Designing a minibinder against a Nocardioides tail terminator

A valine near the end of a helix is the landmark of this site on the tail terminator protein from Nocardioides. Its branched, nonpolar side chain sits just before a loop that leads into a strand, so a binder meets both greasy surface and exposed backbone there.

Target sequence: MPEISRRLVAVAVATRLVGVTNATGYVGKVSALSGLPGVTGTPDSPPVKSASDARVKPYFVLFPGAGTPGPETDLGDSVVDLDLPFQLTVAGGDLYDVLALADRVHAALHRWAPVVDGHQCGPLRVPPGYAPGVVLTDRDFTPHRLYTPLQYQLTAHT

Starting binder, 86 residues: SLEERGDKLKERFKEVYEKIEAEKDPDKKMDLVMYAFRIKEFLLGAGYTQHAEPDGYSFKPNEDLSEKEVEKGEKYLKEMDEKENQ

That valine is the target's Val18. In the starting model, the binder's first and second helices both touched it. The second helix also reached across to the target's strands, while a binder strand met the loop at target Thr21 and Asn22. All structures and outcomes here were predicted by computer, and none was measured. Each design was compared with the parent sequence, meaning the best one found up to that point. Edits always refer to binder residues.

The first design was Val33Lys, in the second helix, where the valine had rested against target Ala14, Thr15 and Val18. The calculation strongly disfavored it, and the binder could no longer be placed reliably. Lysine probably brought too long a chain, and a charge with no partner, to a close-fitting and largely nonpolar patch.

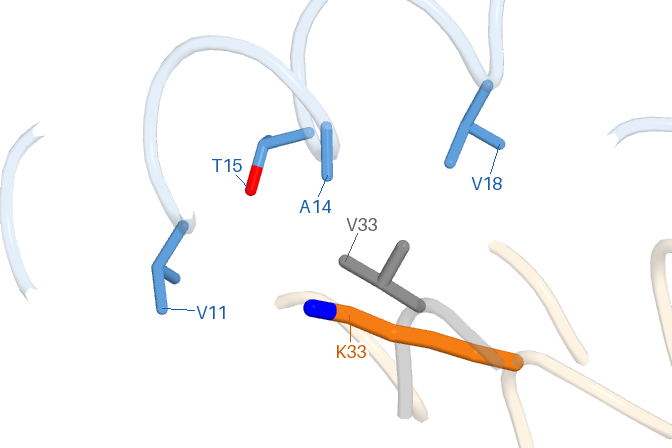
Val33Lys is overlaid on the parent pose near target Val11, Ala14, Thr15 and Val18, with the old side chain gray, the new one orange and target residues blue. The close-ups each come from a single predicted structure, whose polar contacts are dashed; only those that persist from model to model count as bonds in the text.

Phe13Glu changed a ring in the first helix that had touched target Val18. This design was disfavored. The glutamate made no lasting contact with the target, and binder Tyr17 and Gln50 lost side-chain packing with target Gly19 and Asn22, respectively. A carboxylate is presumably a poor substitute for a ring beside a valine.

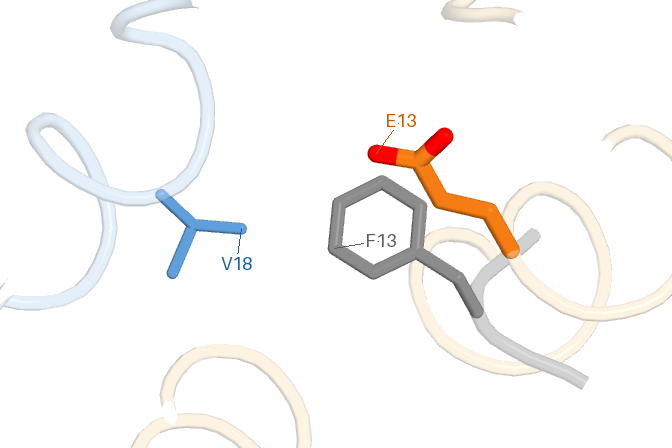
Phe13Glu is shown beside target Val18.

Phe13Val replaced the same ring, the neighbor of target Val18, with a small nonpolar group. The calculation disfavored it too. Val13 had no persistent target contact, and binder Tyr17 again left target Gly19. Hydrophobicity alone seemed insufficient here, perhaps because the side chain also needed reach.

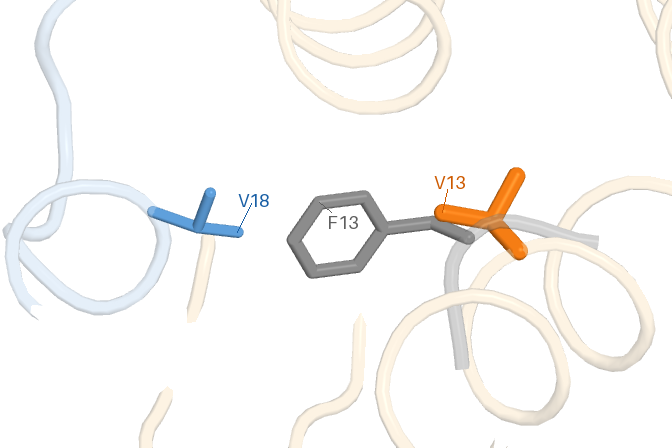
Phe13Val is shown with target Val18.

Val33His put an imidazole where valine had met target Ala14, Thr15 and Val18. It was heavily disfavored, and no dependable binding arrangement emerged. Histidine is usually neutral but is larger than valine, which suggested that bulk, and not just charge, mattered here.

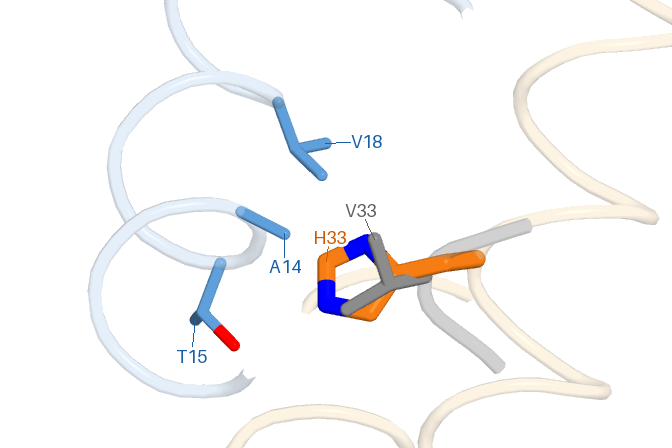
Val33His is overlaid on the parent pose beside target Ala14, Thr15 and Val18.

Phe37Ile altered a ring in the second helix that had lain between the target's helix and strands, touching Leu17, Val18, Gly25 and Phe60. The design was disfavored by the calculation. Isoleucine kept Val18 and Gly25 but missed Leu17 and Phe60, so the shorter side chain probably left part of this hollow empty.

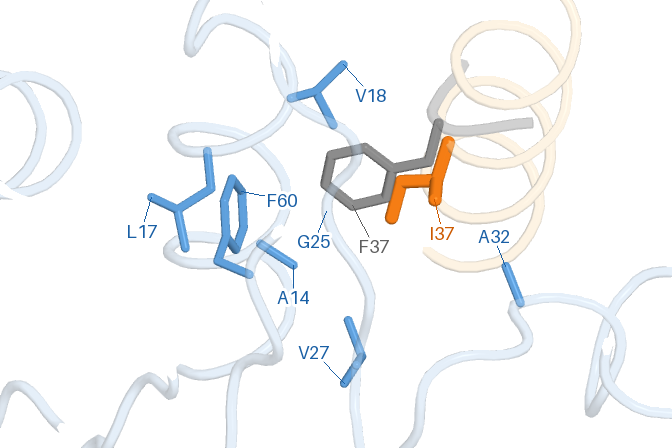
Phe37Ile is shown among target residues including Leu17, Val18, Gly25 and Phe60.

Val33Leu added one carbon to the side chain facing target Ala14, Thr15 and Val18. The calculation disfavored the edit. Leucine touched Val11, Ala14 and Thr15 but not Val18, and the binder moved. Binder Met30 lost target Ala14, Tyr17 lost target Gly19, and Gln50 lost its side-chain hydrogen bond to the backbone of target Asn22. Even a small nonpolar addition apparently pushed the helices out of register.

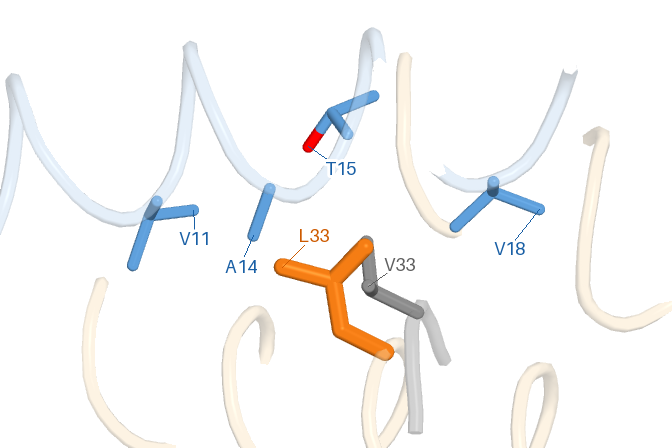
Val33Leu is shown against target Val11, Ala14, Thr15 and Val18.

Val33Phe/Phe42Gln/Leu44Ile combined edits along the second helix. Besides the valine's contacts with target Ala14, Thr15 and Val18, Phe42 had touched target Leu36, and Leu44 had touched target Ala23 and Thr24 while hydrogen bonding through its backbone to target Lys57. The combination was strongly disfavored, leaving the binder's position uncertain. Crowding at position 33 would fit the earlier results, although no edit could be singled out.

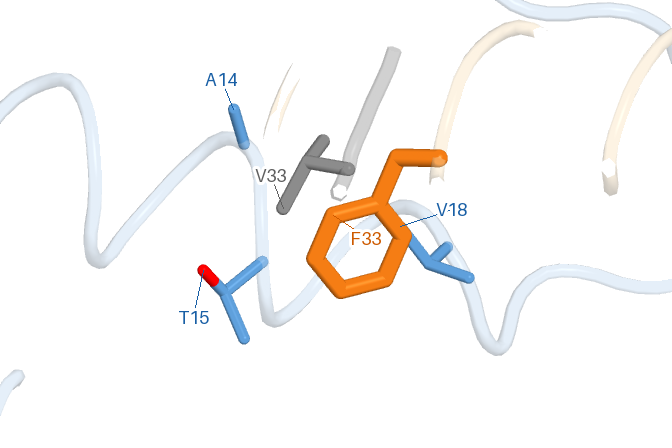
Val33Phe is overlaid on the parent pose near target Ala14, Thr15 and Val18.

Gln50Met lay in the binder's first strand. The glutamine had rested on target Thr21 and Asn22 and had hydrogen bonded to Asn22 through both its backbone and its side chain. The calculation strongly favored this design, which became the parent sequence. Methionine kept the backbone bond and lay against target Gly19 and Thr21, while the binder shifted and its Tyr17 left Gly19. A flexible nonpolar chain may have covered this loop well enough to outweigh the lost hydrogen bond, since polar groups must shed water before they can pair.

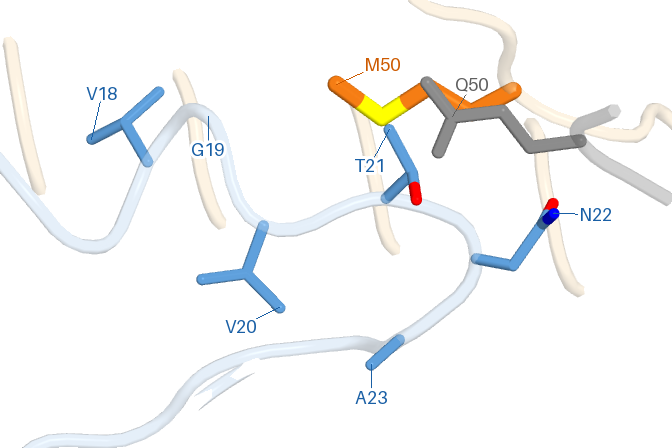
Gln50Met is shown along the target stretch from Val18 to Ala23.

With Met50 in place, Phe37Trp enlarged the ring that touched target Leu17, Val18, Gly25 and Phe60. It was disfavored. Tryptophan retained all those neighbors and added target Ala14, Tyr26 and Val27, while binder Leu44 lost target Thr24. The wider contact did not explain the result, though the indole may have been slightly too large to let the helix settle.

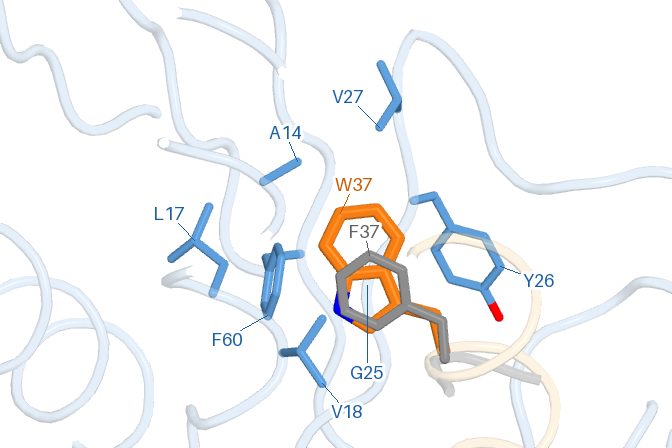
Phe37Trp is shown among target Ala14, Leu17, Val18, Gly25, Tyr26, Val27 and Phe60.

Lys40Arg exchanged one positive side chain for another in the second helix. The lysine had hydrogen bonded to the backbone of target Val18, Val20 and Ala23. This design was heavily disfavored by the calculation. Arginine bonded to the same residues, but the binder changed position: Phe13 lost target Val18 and Met50 lost target Gly19, while Phe42 gained target Leu36. The broad, flat guanidinium probably fitted these carbonyls less neatly than lysine's compact ammonium group.

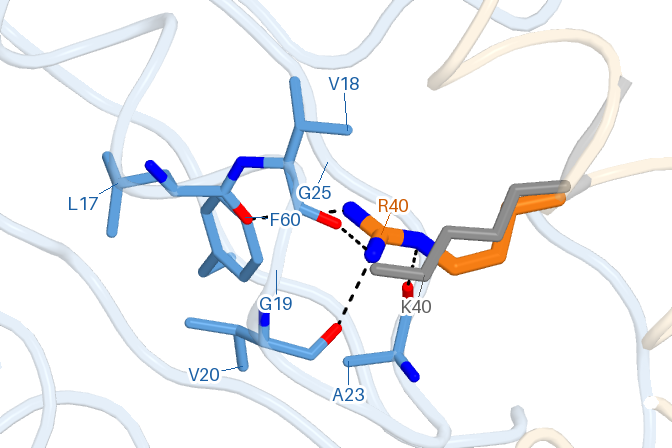
Lys40Arg is shown near target residues including Val18, Val20 and Ala23.

Val33Leu was then made in the Met50 parent, where valine still touched target Ala14, Thr15 and Val18. This time the calculation strongly disfavored it and produced no trustworthy placement. The leucine was tolerated even less in this background, again consistent with limited room.

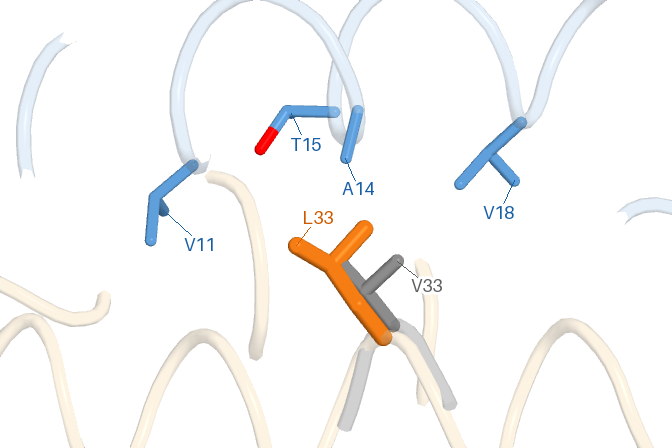
Val33Leu is shown with target Val11, Ala14, Thr15 and Val18.

Asp27Gln/Lys29Ser/Ala36Phe changed the first half of the second helix. Asp27 had formed a salt bridge with target Arg7, Lys29 had leaned on target Val11, and Ala36 had only grazed target Val18. The design was strongly disfavored, with no reliable model of the complex. The missing charge pair, the shortened side chain and the added ring could each have contributed.

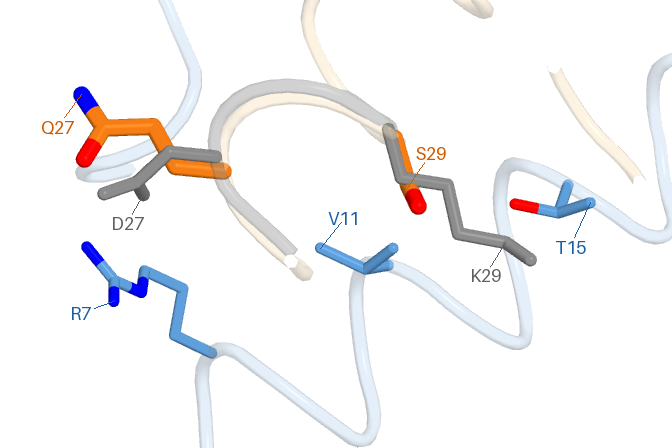
Lys29Ser and Asp27Gln are shown near target Arg7, Val11 and Thr15.

In Lys40Tyr/Gly47Asp/Tyr57Gln, the lysine had bonded to the backbone of target Val18, Val20 and Ala23. The glycine, in a loop, had brushed target Lys57, and binder Tyr57, in the second strand, had made no regular target contact. The calculation disfavored this set by a wide margin. Tyr40 lay against target Asn22 and Ala23 and bonded to the Asn22 backbone instead. The binder shifted and its Ile20 reached target Val18, while Asp47 only skimmed target Lys57 and Gln57 stayed clear. Losing the lysine's bonds was a plausible cause, but the edits were not separated.

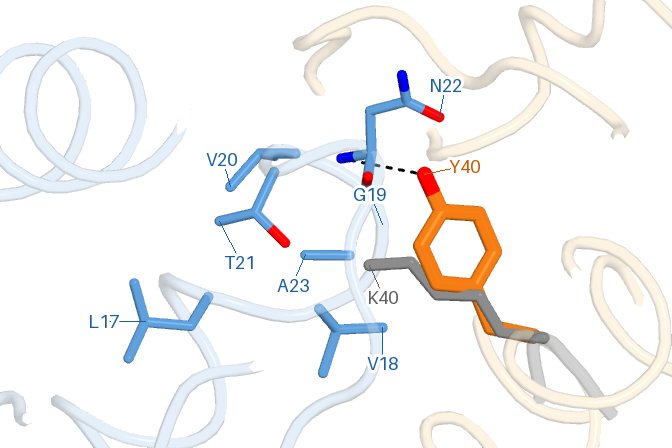
Lys40Tyr is shown beside the target stretch from Leu17 to Ala23.

Pro26Gln/Ala36Gly/Glu41Ser spanned the second helix. Pro26 had touched target Leu8, Ala36 had grazed target Val18, and Glu41 had rested on target Thr24, Tyr26 and Pro47 with a hydrogen bond to Tyr26. This design was disfavored. Gln26 kept Leu8, Gly36 had no stable contact, and Ser41 retained only Thr24. Binder Met30 lost target Val27, although Tyr17 regained target Gly19 and Arg38 formed a salt bridge with target Asp44. Those gains may not have offset the serine's short reach or glycine's tendency to loosen a helix.

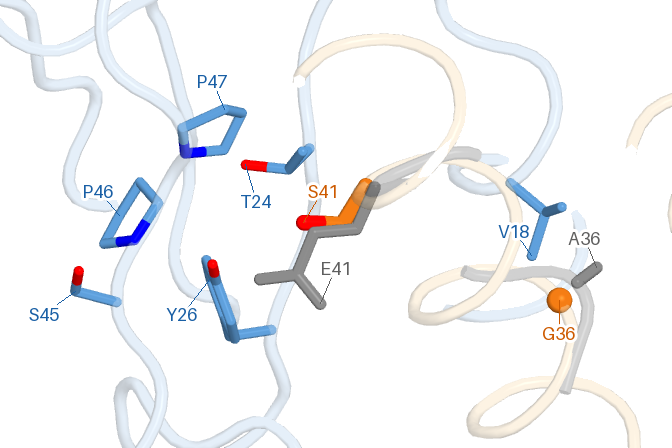
Glu41Ser and Ala36Gly are shown with target residues including Val18, Thr24, Tyr26 and Pro47.

Lys29Ser/Lys40Asp/Met50Leu replaced the lysine on target Val11, the lysine bonded to the backbone of target Val18, Val20 and Ala23, and the methionine that touched target Gly19 and Thr21 and bonded to Asn22. The calculation strongly disfavored it and could not settle on a placement. Aspartate cannot ordinarily donate hydrogen bonds to carbonyl oxygens, making it a likely contributor, though the other edits may also have mattered.

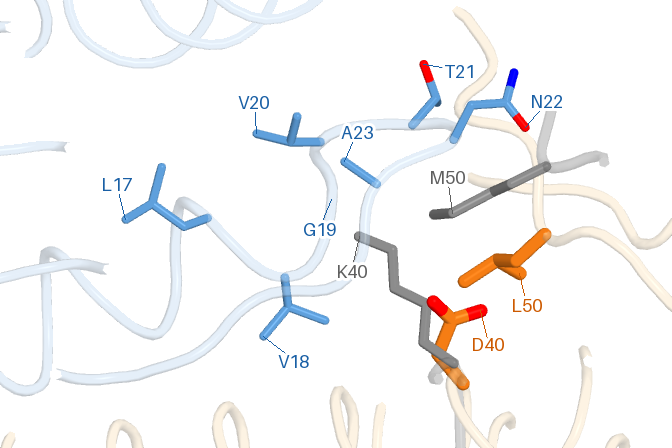
Met50Leu and Lys40Asp are overlaid on the parent pose beside target Leu17 through Ala23.

Phe37Leu put an aliphatic side chain in place of the ring touching target Leu17, Val18, Gly25 and Phe60. It was heavily disfavored. Like isoleucine, leucine kept only Val18 and Gly25. Elsewhere, binder Arg38 gained a hydrogen bond to target Ser31 and Phe42 touched target Leu36, but these apparently could not make up for an underfilled hollow.

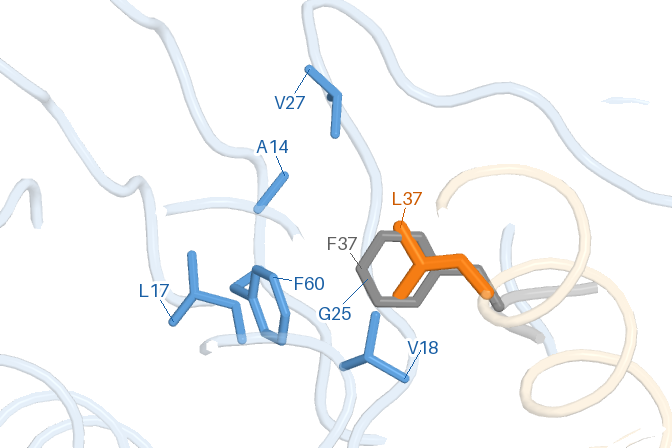
Phe37Leu is shown among target Ala14, Leu17, Val18, Gly25, Val27 and Phe60.

Phe13Tyr/Tyr17Arg/Ala52Val changed the two first-helix rings that touched target Val18, along with a strand alanine that had just reached target Thr21. The calculation favored this design, and it became the parent sequence. Tyr13 made only glancing contact with Val18, Arg17 lay against it, and Val52 met Thr21 more fully. Binder Leu44 gained target Pro47, and Tyr48 formed a backbone hydrogen bond to target Lys57. Meanwhile Lys40 lost its bond to target Val18, Leu44 left target Asn22, and Met50 left target Gly19. Better coverage of Thr21 may have helped, but no single edit could be credited.

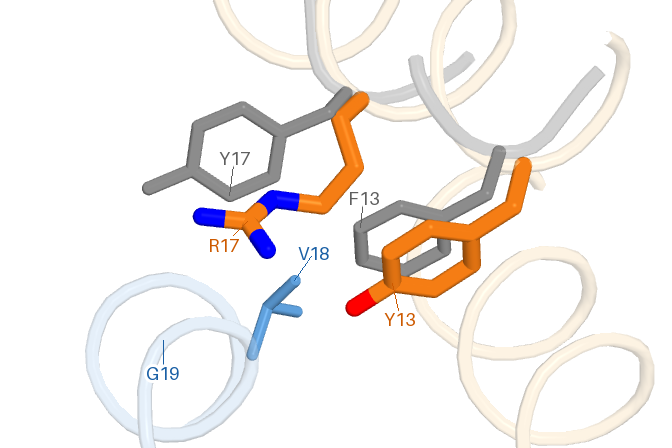
Tyr17Arg and Phe13Tyr are shown beside target Val18 and Gly19.

This last design was the best overall, carrying Phe13Tyr/Tyr17Arg/Gln50Met/Ala52Val. The calculation strongly favored it over the starting binder and modelled its interface with confidence.

Final binder: SLEERGDKLKERYKEVREKIEAEKDPDKKMDLVMYAFRIKEFLLGAGYTMHVEPDGYSFKPNEDLSEKEVEKGEKYLKEMDEKENQ

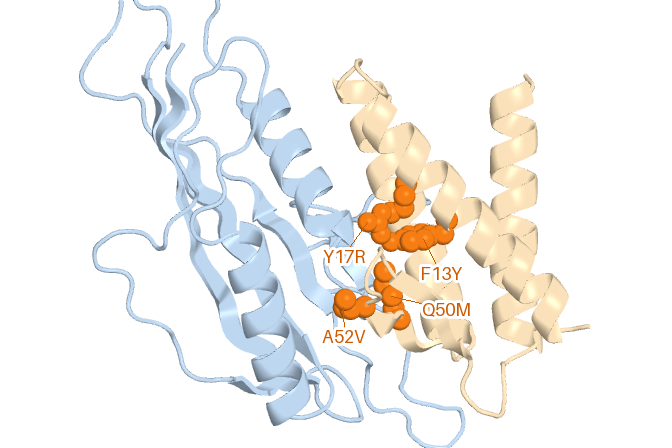
The final complex is shown with the target pale blue, the binder pale orange and side chains that differ from the start as orange spheres.

For this target, the predictions favored a closely fitted second helix. Binder position 33 did best with a small valine against target Ala14, Thr15 and Val18, and every larger replacement was disfavored. Position 37 preferred phenylalanine, which reached target Leu17 and Phe60, over both aliphatic side chains and tryptophan. Position 40 preferred lysine directed at the backbone of the target loop, where even arginine was a poor substitute.

Along that loop, the predictions favored methionine over glutamine at binder position 50, with its backbone bond to target Asn22 intact, and accepted valine at 52 against target Thr21. An aromatic ring at position 13 fared better than glutamate or valine. Binder Asp27, paired with target Arg7, and Glu41, bonded to target Tyr26, seem worth keeping, though they were changed only alongside other edits. The main things to avoid were extra bulk against the target helix, an underfilled hollow beside target Phe60, and the loss of the lysine that tied the binder to the target's loop.